Side-chain changes in a minibinder against a bacterial pyrophosphokinase

Target, 2-amino-4-hydroxy-6-hydroxymethyldihydropteridine pyrophosphokinase: MPRVYVAIGGNIGEVKDNLARAVMAVDSLYSTKVTGVSHLYETAPVGGPAGQPVFLNGAIEVETGLSPRELLTALLEIERSLGRVREVVDGPRTVDLDVILWDGEIVEEADLVIPHPRMHKRGFVLVPLEELAGDSIHPILKKSISAILADLDDPGGVERHKGSFSPISELEKGKM

Starting 75-residue binder: SKEQEKVYERYFKIKQKMKEFRRKKRALKGKETEEIKEKQKEELAEIMKQFYELQDMAEKNGVNPEKFDDIFKEQ

Predicted structure:
């Protein structure tokens, strides 16, 4: 099964709880298993409007028998079920789930591009991804994720969020 | 500016390369050998590399690179 990396993030409501629910929903998908979860990071606003809520960002490693199109469709449904409003540009975000890497594959389909076309410029993607896939080679840039992060001119204000992130533990705190 | 005009000229060239790539790929649908798939991957990788260079060029010249994401959307 291919190893797939998905970026996770959000900034509205009970963010850690929402991210935990999203990760467990991904783990429950057909022929799919979450095999790694990064720490969460707080992202400081860079060049954007003042007063924007802080994001929590992370990454997960996934093994799946789904096609890239099937996984994308499932991720969009998970986002929708958790209250994502996609109709408002720059609107509130409960959970974002973005496919970042799919082993060494290069994929272009309608509204699906792998590697993610901006991952190499985003500290909030690269920092958590390095925990899971630092030695993985970006198939276009031919550089490890760690090397791409090290060479990034402006990684943004990406700070480790306190404590570990355990999706199962987060859901137990929330009492289902 | 003249530098910004060069960014948009590069954008249109890359956009046309992507359109031609898709046209050739559609013409080979159902006929793809492993050699053809590898050549398609290599051609797409080159287009994406040029797209990354366009992002850098746009940023250096004050053009929002996110405007160019439509290169990968169906037309």
């Amino acid at each position: 099964m291919p190893r797939v990396y998905v970026a996770i993030g959000g900034n509205i409501g009970e963010v850690k709880d929402n991210l935990a629910r999203a990760v467990m929903a991904v783990d429950s998908l057909y022929s799919t298993k979450v095999t790694g979860v990064s720490h969460l990071y707080e992202t400081a606003p860079v060049g954007g409007p003042a007063g924007q809520p802080v994001f929590l960002n992370g990454a997960i490693e996934v093994e799946t028998g789904l096609s890239p199109r099937e996984l994308l469709t499932a991720l969009l449904e998970i986002e929708r079920s958790l209250g994502r409003v996609r109709e408002v540009v720059d609107g509130p975000r409960t959970v974002d789930l973005d496919v970042i890497l799919w082993d060494g594959e290069i994929v272009e389909e309608a509204d699906l591009v792998i590697p993610h076309p901006r991952m190499h410029k985003r500290g909030f993607v690269l920092v958590p991804l390095e925990e899971l896939a630092g030695d993985s080679i970006h198939p276009i840039l031919k550089k490890s994720i760690s090397a791409i992060l090290a060479d990034l001119d402006d990684p943004g204000g990406v700070e480790r969020h306190k404590g570990s992130f355990s999706p199962i533990s987060e859901l137990e705190k929330g009492k289902m | 500016s003249k530098e910004q005009e060069k960014v948009y000229e590069r954008y249109f060239k890359i956009k046309q390369k992507m359109k031609e790539f898709r046209r050739k790929k559609r013409a080979l649908k159902g006929k793809e050998t492993e050699e053809i798939k590898e050549k398609q991957k290599e051609e797409l990788a080159e287009i994406m590399k040029q797209f990354y260079e366009l992002q850098d060029m746009a940023e250096k010249n004050g053009v929002n690179p996110e405007k160019f994401d439509d290169i990968f959307k169906e037309q």

The target site combines hydrophobic residues (Ile106, Val113, Pro117, Ile140, Leu141) with acidic Glu108 and basic Arg118 and Lys121. The binder meets it with three helices, chiefly the second. Below, residues numbered above 100 belong to the target and the rest to the binder. All structures are predicted, and each effect reflects a computed assessment of the interface, not a measurement. Each round modifies the parent, the best design so far.

1. Lys49 and Gln55 change to Arg, Glu66 to Leu and Asp69 to Glu. Originally, Lys49 grazes Ile140, Gln55 hydrogen-bonds to His120 and the Pro117 backbone, and both acids contact Arg118. The variant underperforms in silico. Glu69 preserves a salt bridge, but Arg55 loses the His120 bond and approaches Arg118, so charge repulsion may contribute.

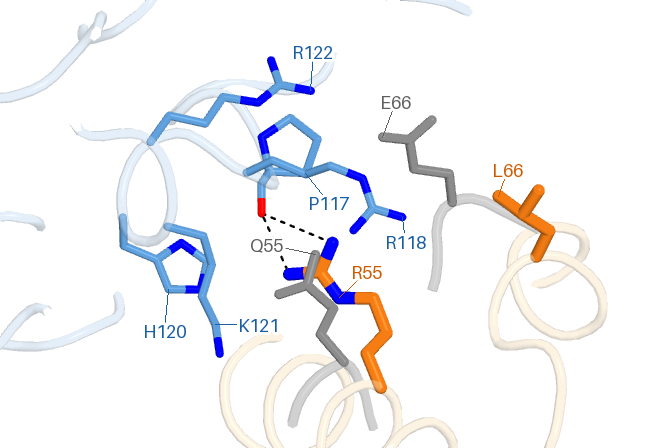
Gln55 to Arg and Glu66 to Leu near Arg118 and His120, with old side chains gray, new ones orange and target residues blue. In every panel, a dashed line is a polar contact in that particular model; the text follows the consensus of the predictions, so the two can differ.

2. Met48, which rests against Ile140, becomes Gln, and neighboring Lys49 becomes Leu. This pair underperforms the parent. Both new residues touch Ile140, but a polar amide at 48 probably suits that hydrophobic surface poorly.

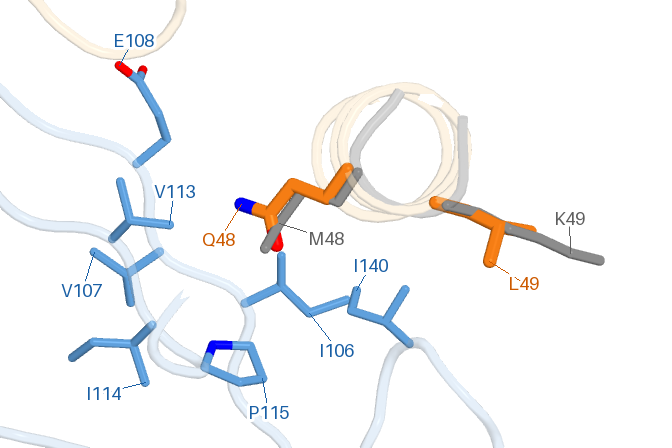
Met48 to Gln and Lys49 to Leu near Val113 and Ile140.

3. Leu44, lying against Ile106 and Glu108 from helix 2, changes to Phe. The result outperforms in silico and becomes the parent. The ring also reaches Val113, plausibly filling the interface better. Binder Phe21 and Lys25 newly engage Glu108, although two hydrogen bonds to the target backbone disappear.

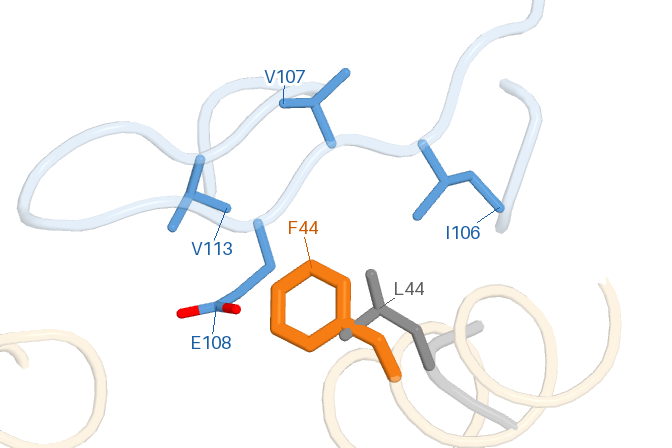
Leu44 to Phe near Ile106, Glu108 and Val113.

4. Tyr52 changes to Asn, Glu59 to Trp, and Asp69 and Phe72 to Tyr. In the parent, Tyr52 contacts His120, His138, Ile140 and Leu141, the acids pair with Lys121 and Arg118, and Phe72 covers Val113 and Pro117. The variant underperforms by a wide margin and cannot be placed reliably on the target. Losing a central ring and two complementary charges is a plausible cause.

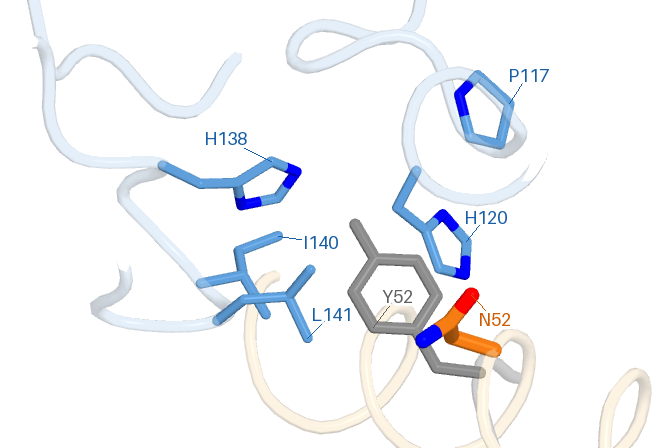
Tyr52 to Asn, overlaid on the parent's pose, near His120, His138 and Ile140.

5. Arg22 to Lys in helix 1 and Glu59 to Pro in helix 2 replace the salt-bridge partners of Glu108 and Lys121. Computed performance is about level, and the parent stays. Lys22 still touches Glu108, but both bridges vanish, suggesting that neither is essential.

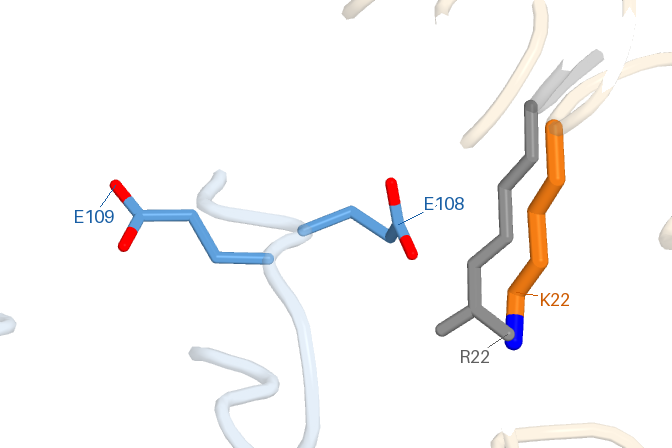
Arg22 to Lys near Glu108 and Glu109.

6. Pro65, in helix 3 without a stable target contact, becomes Ser. The design roughly matches the parent and is not kept. Ser65 hydrogen-bonds to Arg118 through backbone and side chain, perhaps gaining little over bonds to water.

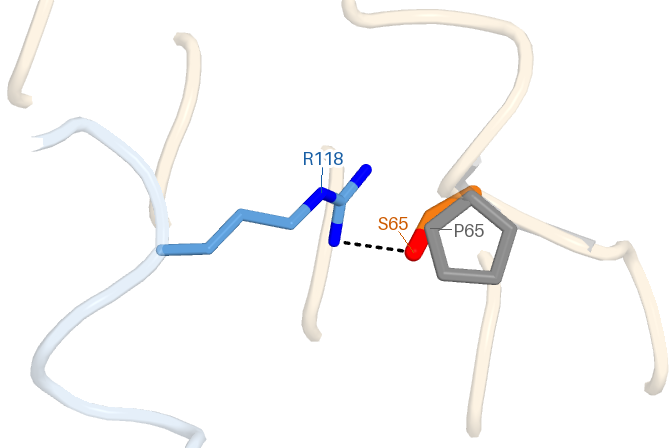
Pro65 to Ser beside Arg118.

7. Lys49, now against Ile140, and Gln55, bonded to His120, both change to Leu. In silico, the pair outperforms the parent and is carried forward. Leu49 stays on Ile140, while Leu55 lies against Arg118 and Lys121. Nonpolar packing, possibly along the hydrocarbon stems of these basic residues, may explain the gain, though neither change is isolated.

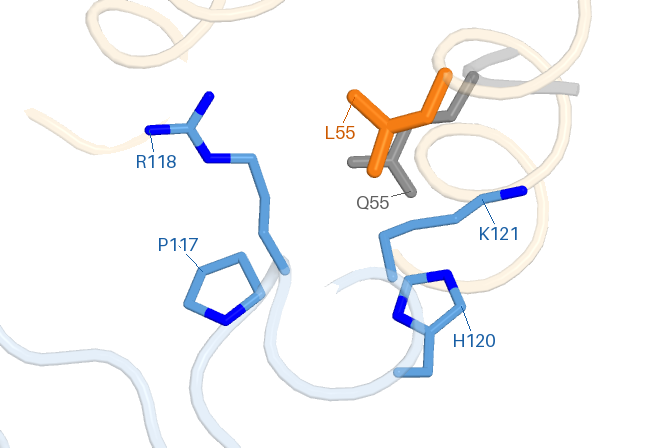
Gln55 to Leu near Arg118, His120 and Lys121.

8. Arg22 changes to Glu, Tyr52 to Val, Asp56 to Glu and Glu74 to Phe. The old residues contact Glu108, the cluster around Ile140, Lys121 and Ala110, respectively. This combination underperforms heavily. Val52 reaches only His120, Glu22 faces the like-charged Glu108, and Glu56 loses the Lys121 salt bridge. Any of these could contribute.

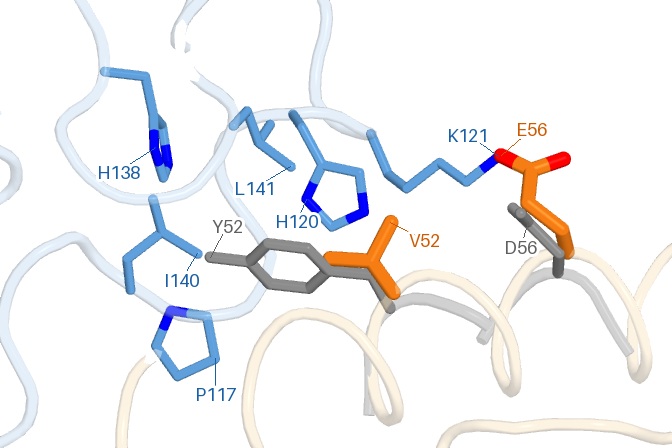
Tyr52 to Val and Asp56 to Glu near His120, Lys121 and Ile140.

9. Glu66, which leans on Arg118 from helix 3, is shortened to Ala. The prediction hardly moves, leaving the parent in place. Ala66 only brushes Arg118, so that contact appears dispensable.

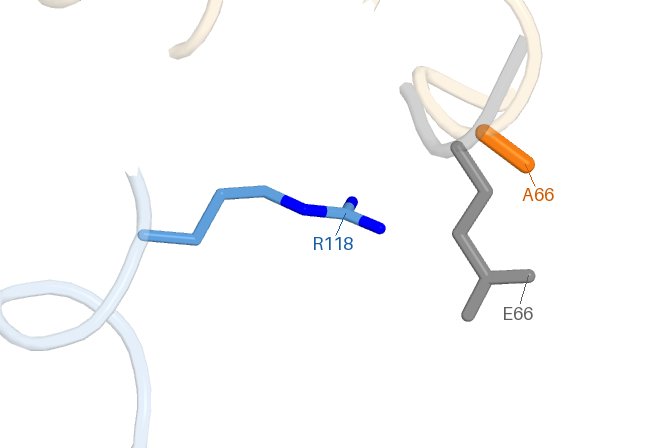
Glu66 to Ala beside Arg118.

10. Lys73, a loop residue just within reach of Asp111, changes to Tyr. The variant performs on a par with the parent and is set aside. Tyr73 spreads over Asp111, Val113 and Pro117, while binder Glu74 leaves Ala110, possibly offsetting the added packing.

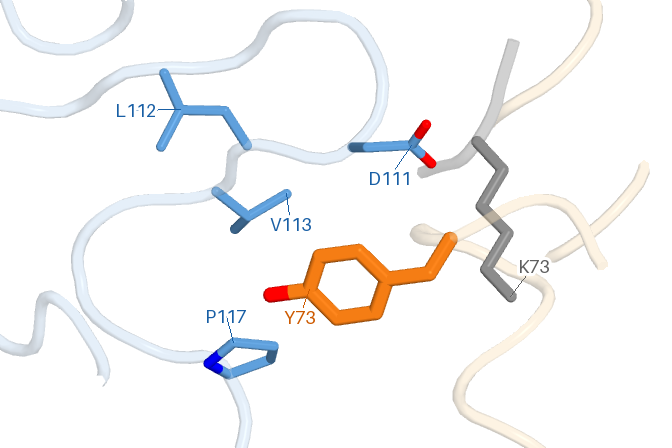
Lys73 to Tyr near Asp111, Val113 and Pro117.

11. Pro65, which skims Arg118, becomes Ala, and Asp69, salt-bridged to that arginine, becomes Gln. Little changes in silico, and the parent remains. The Ala65 backbone and Gln69 both hydrogen-bond to Arg118, which may compensate for the missing charge pair.

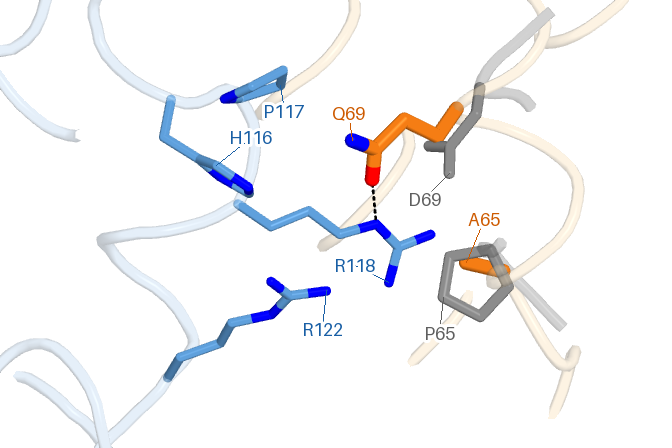
Pro65 to Ala and Asp69 to Gln near Pro117 and Arg118.

12. Leu49, in contact with Ile140, changes to Met. The two designs are about even, so Leu is retained. Met49 makes the same contact, suggesting that either hydrophobic side chain serves.

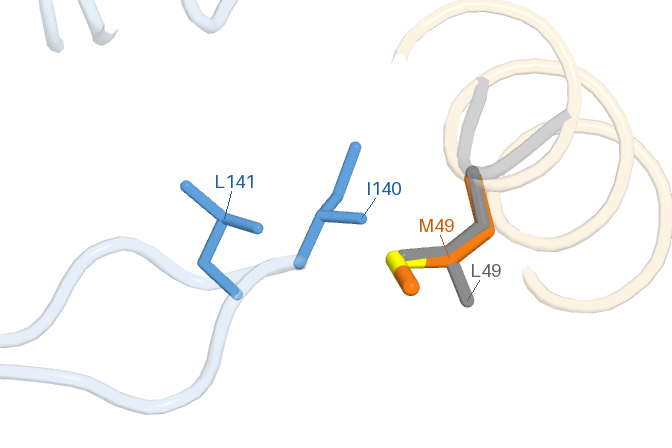
Leu49 to Met near Ile140 and Leu141.

13. Along helix 2, Ala45 and Asp56 change to Gln, Leu55 to Val and Glu59 to Pro. Beforehand, Ala45 grazes Ile106 and Ile140, Leu55 touches Arg118 and Lys121, and both acids pair with Lys121. The set underperforms in silico. Gln45 meets Ile106, but Val55 no longer reaches Arg118, and Lys121 exchanges its salt bridges for a hydrogen bond. Since round 5 tolerates Pro59, the shorter residue at 55 or the loss of both acids together is a likelier cause.

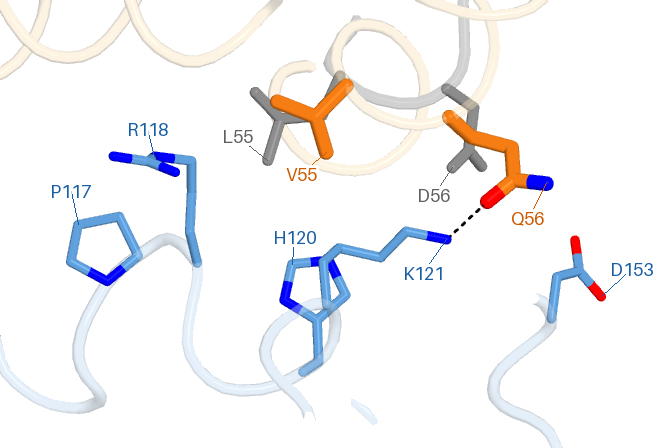
Leu55 to Val and Asp56 to Gln near Arg118 and Lys121.

14. Arg10 changes to Phe, Met48 to Gln, Glu66 to Ala and Phe72 to Ile. Arg10 has no lasting target contact, Met48 spans Val113, Pro117 and Ile140, Glu66 touches Arg118, and Phe72 covers Val113 and Pro117. The resulting design underperforms. Ile72 keeps its partners, whereas Gln48 retains only Ile140. As in round 2, this points to position 48 without isolating it.

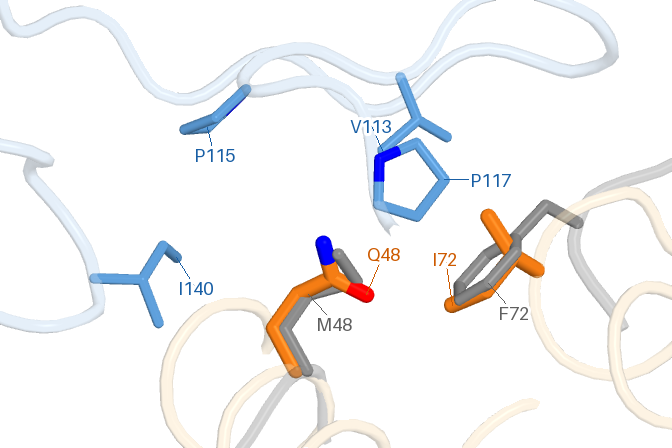
Met48 to Gln and Phe72 to Ile near Val113, Pro117 and Ile140.

15. Arg22 changes to Lys, Pro65 to Ser, Glu66 to Ala and Lys73 to Tyr. In the parent, Arg22 pairs with Glu108, Pro65 and Glu66 border Arg118, and Lys73 brushes Asp111. Together the changes outperform in silico and are kept. Ser65 hydrogen-bonds to Arg118 and Tyr73 covers Asp111, Val113 and Pro117, while Lys22 forgoes the salt bridge. Each change appears earlier in a neutral round, so small benefits may be adding up.

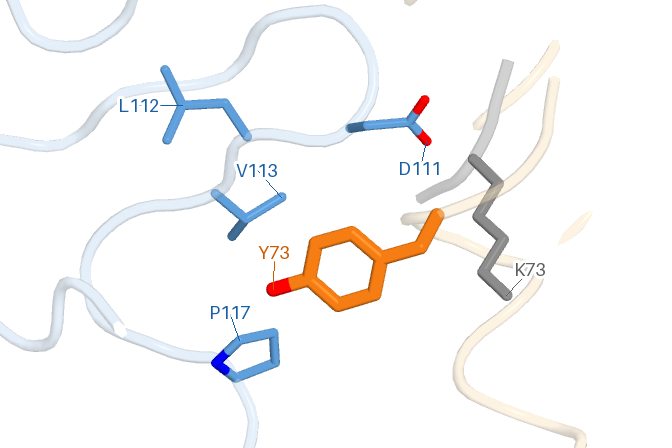
Lys73 to Tyr beside Asp111, Val113 and Pro117.

The round 15 design is the best overall and far outperforms the start in silico, with a confidently predicted interface. It carries Lys22, Phe44, Leu49, Leu55, Ser65, Ala66 and Tyr73.

Final sequence: SKEQEKVYERYFKIKQKMKEFKRKKRALKGKETEEIKEKQKEEFAEIMLQFYELLDMAEKNGVNSAKFDDIFYEQ

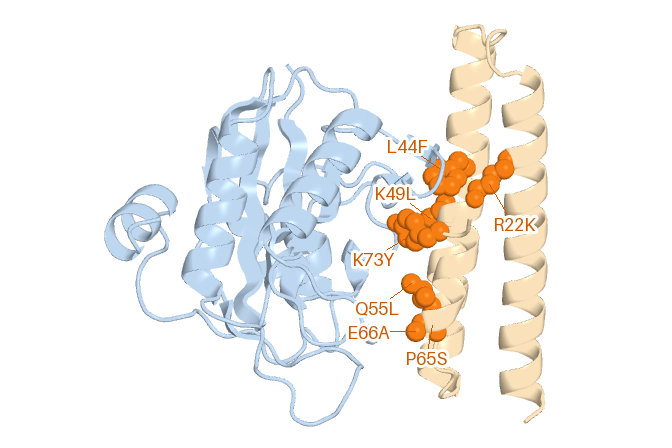
The final complex, with the target pale blue, the binder pale orange and side chains that differ from the start as orange spheres.

For this target, the predictions favor a large hydrophobic face on binder helix 2. Phe44 against Ile106 and Val113 is the only change shown to help alone. Combined changes support Met48 across Val113, Pro117 and Ile140, Tyr52 among His120, His138 and Leu141, and Leu55 beside Arg118. Either Leu or Met suits position 49.

Around this core, the favored arrangement has Lys25 facing Glu108, an acid such as Asp56 facing Lys121, polar partners for Arg118 at 65 and 69, and rings at 72 and 73 over Val113 and Pro117. The salt bridges from 22, 59 and 69 appear expendable in the settings tried. The predictions argue against Gln at 48, small residues at 52, removing both acids near Lys121, and placing like charges beside Glu108 or Arg118, although each of these cautions rests on rounds with several changes.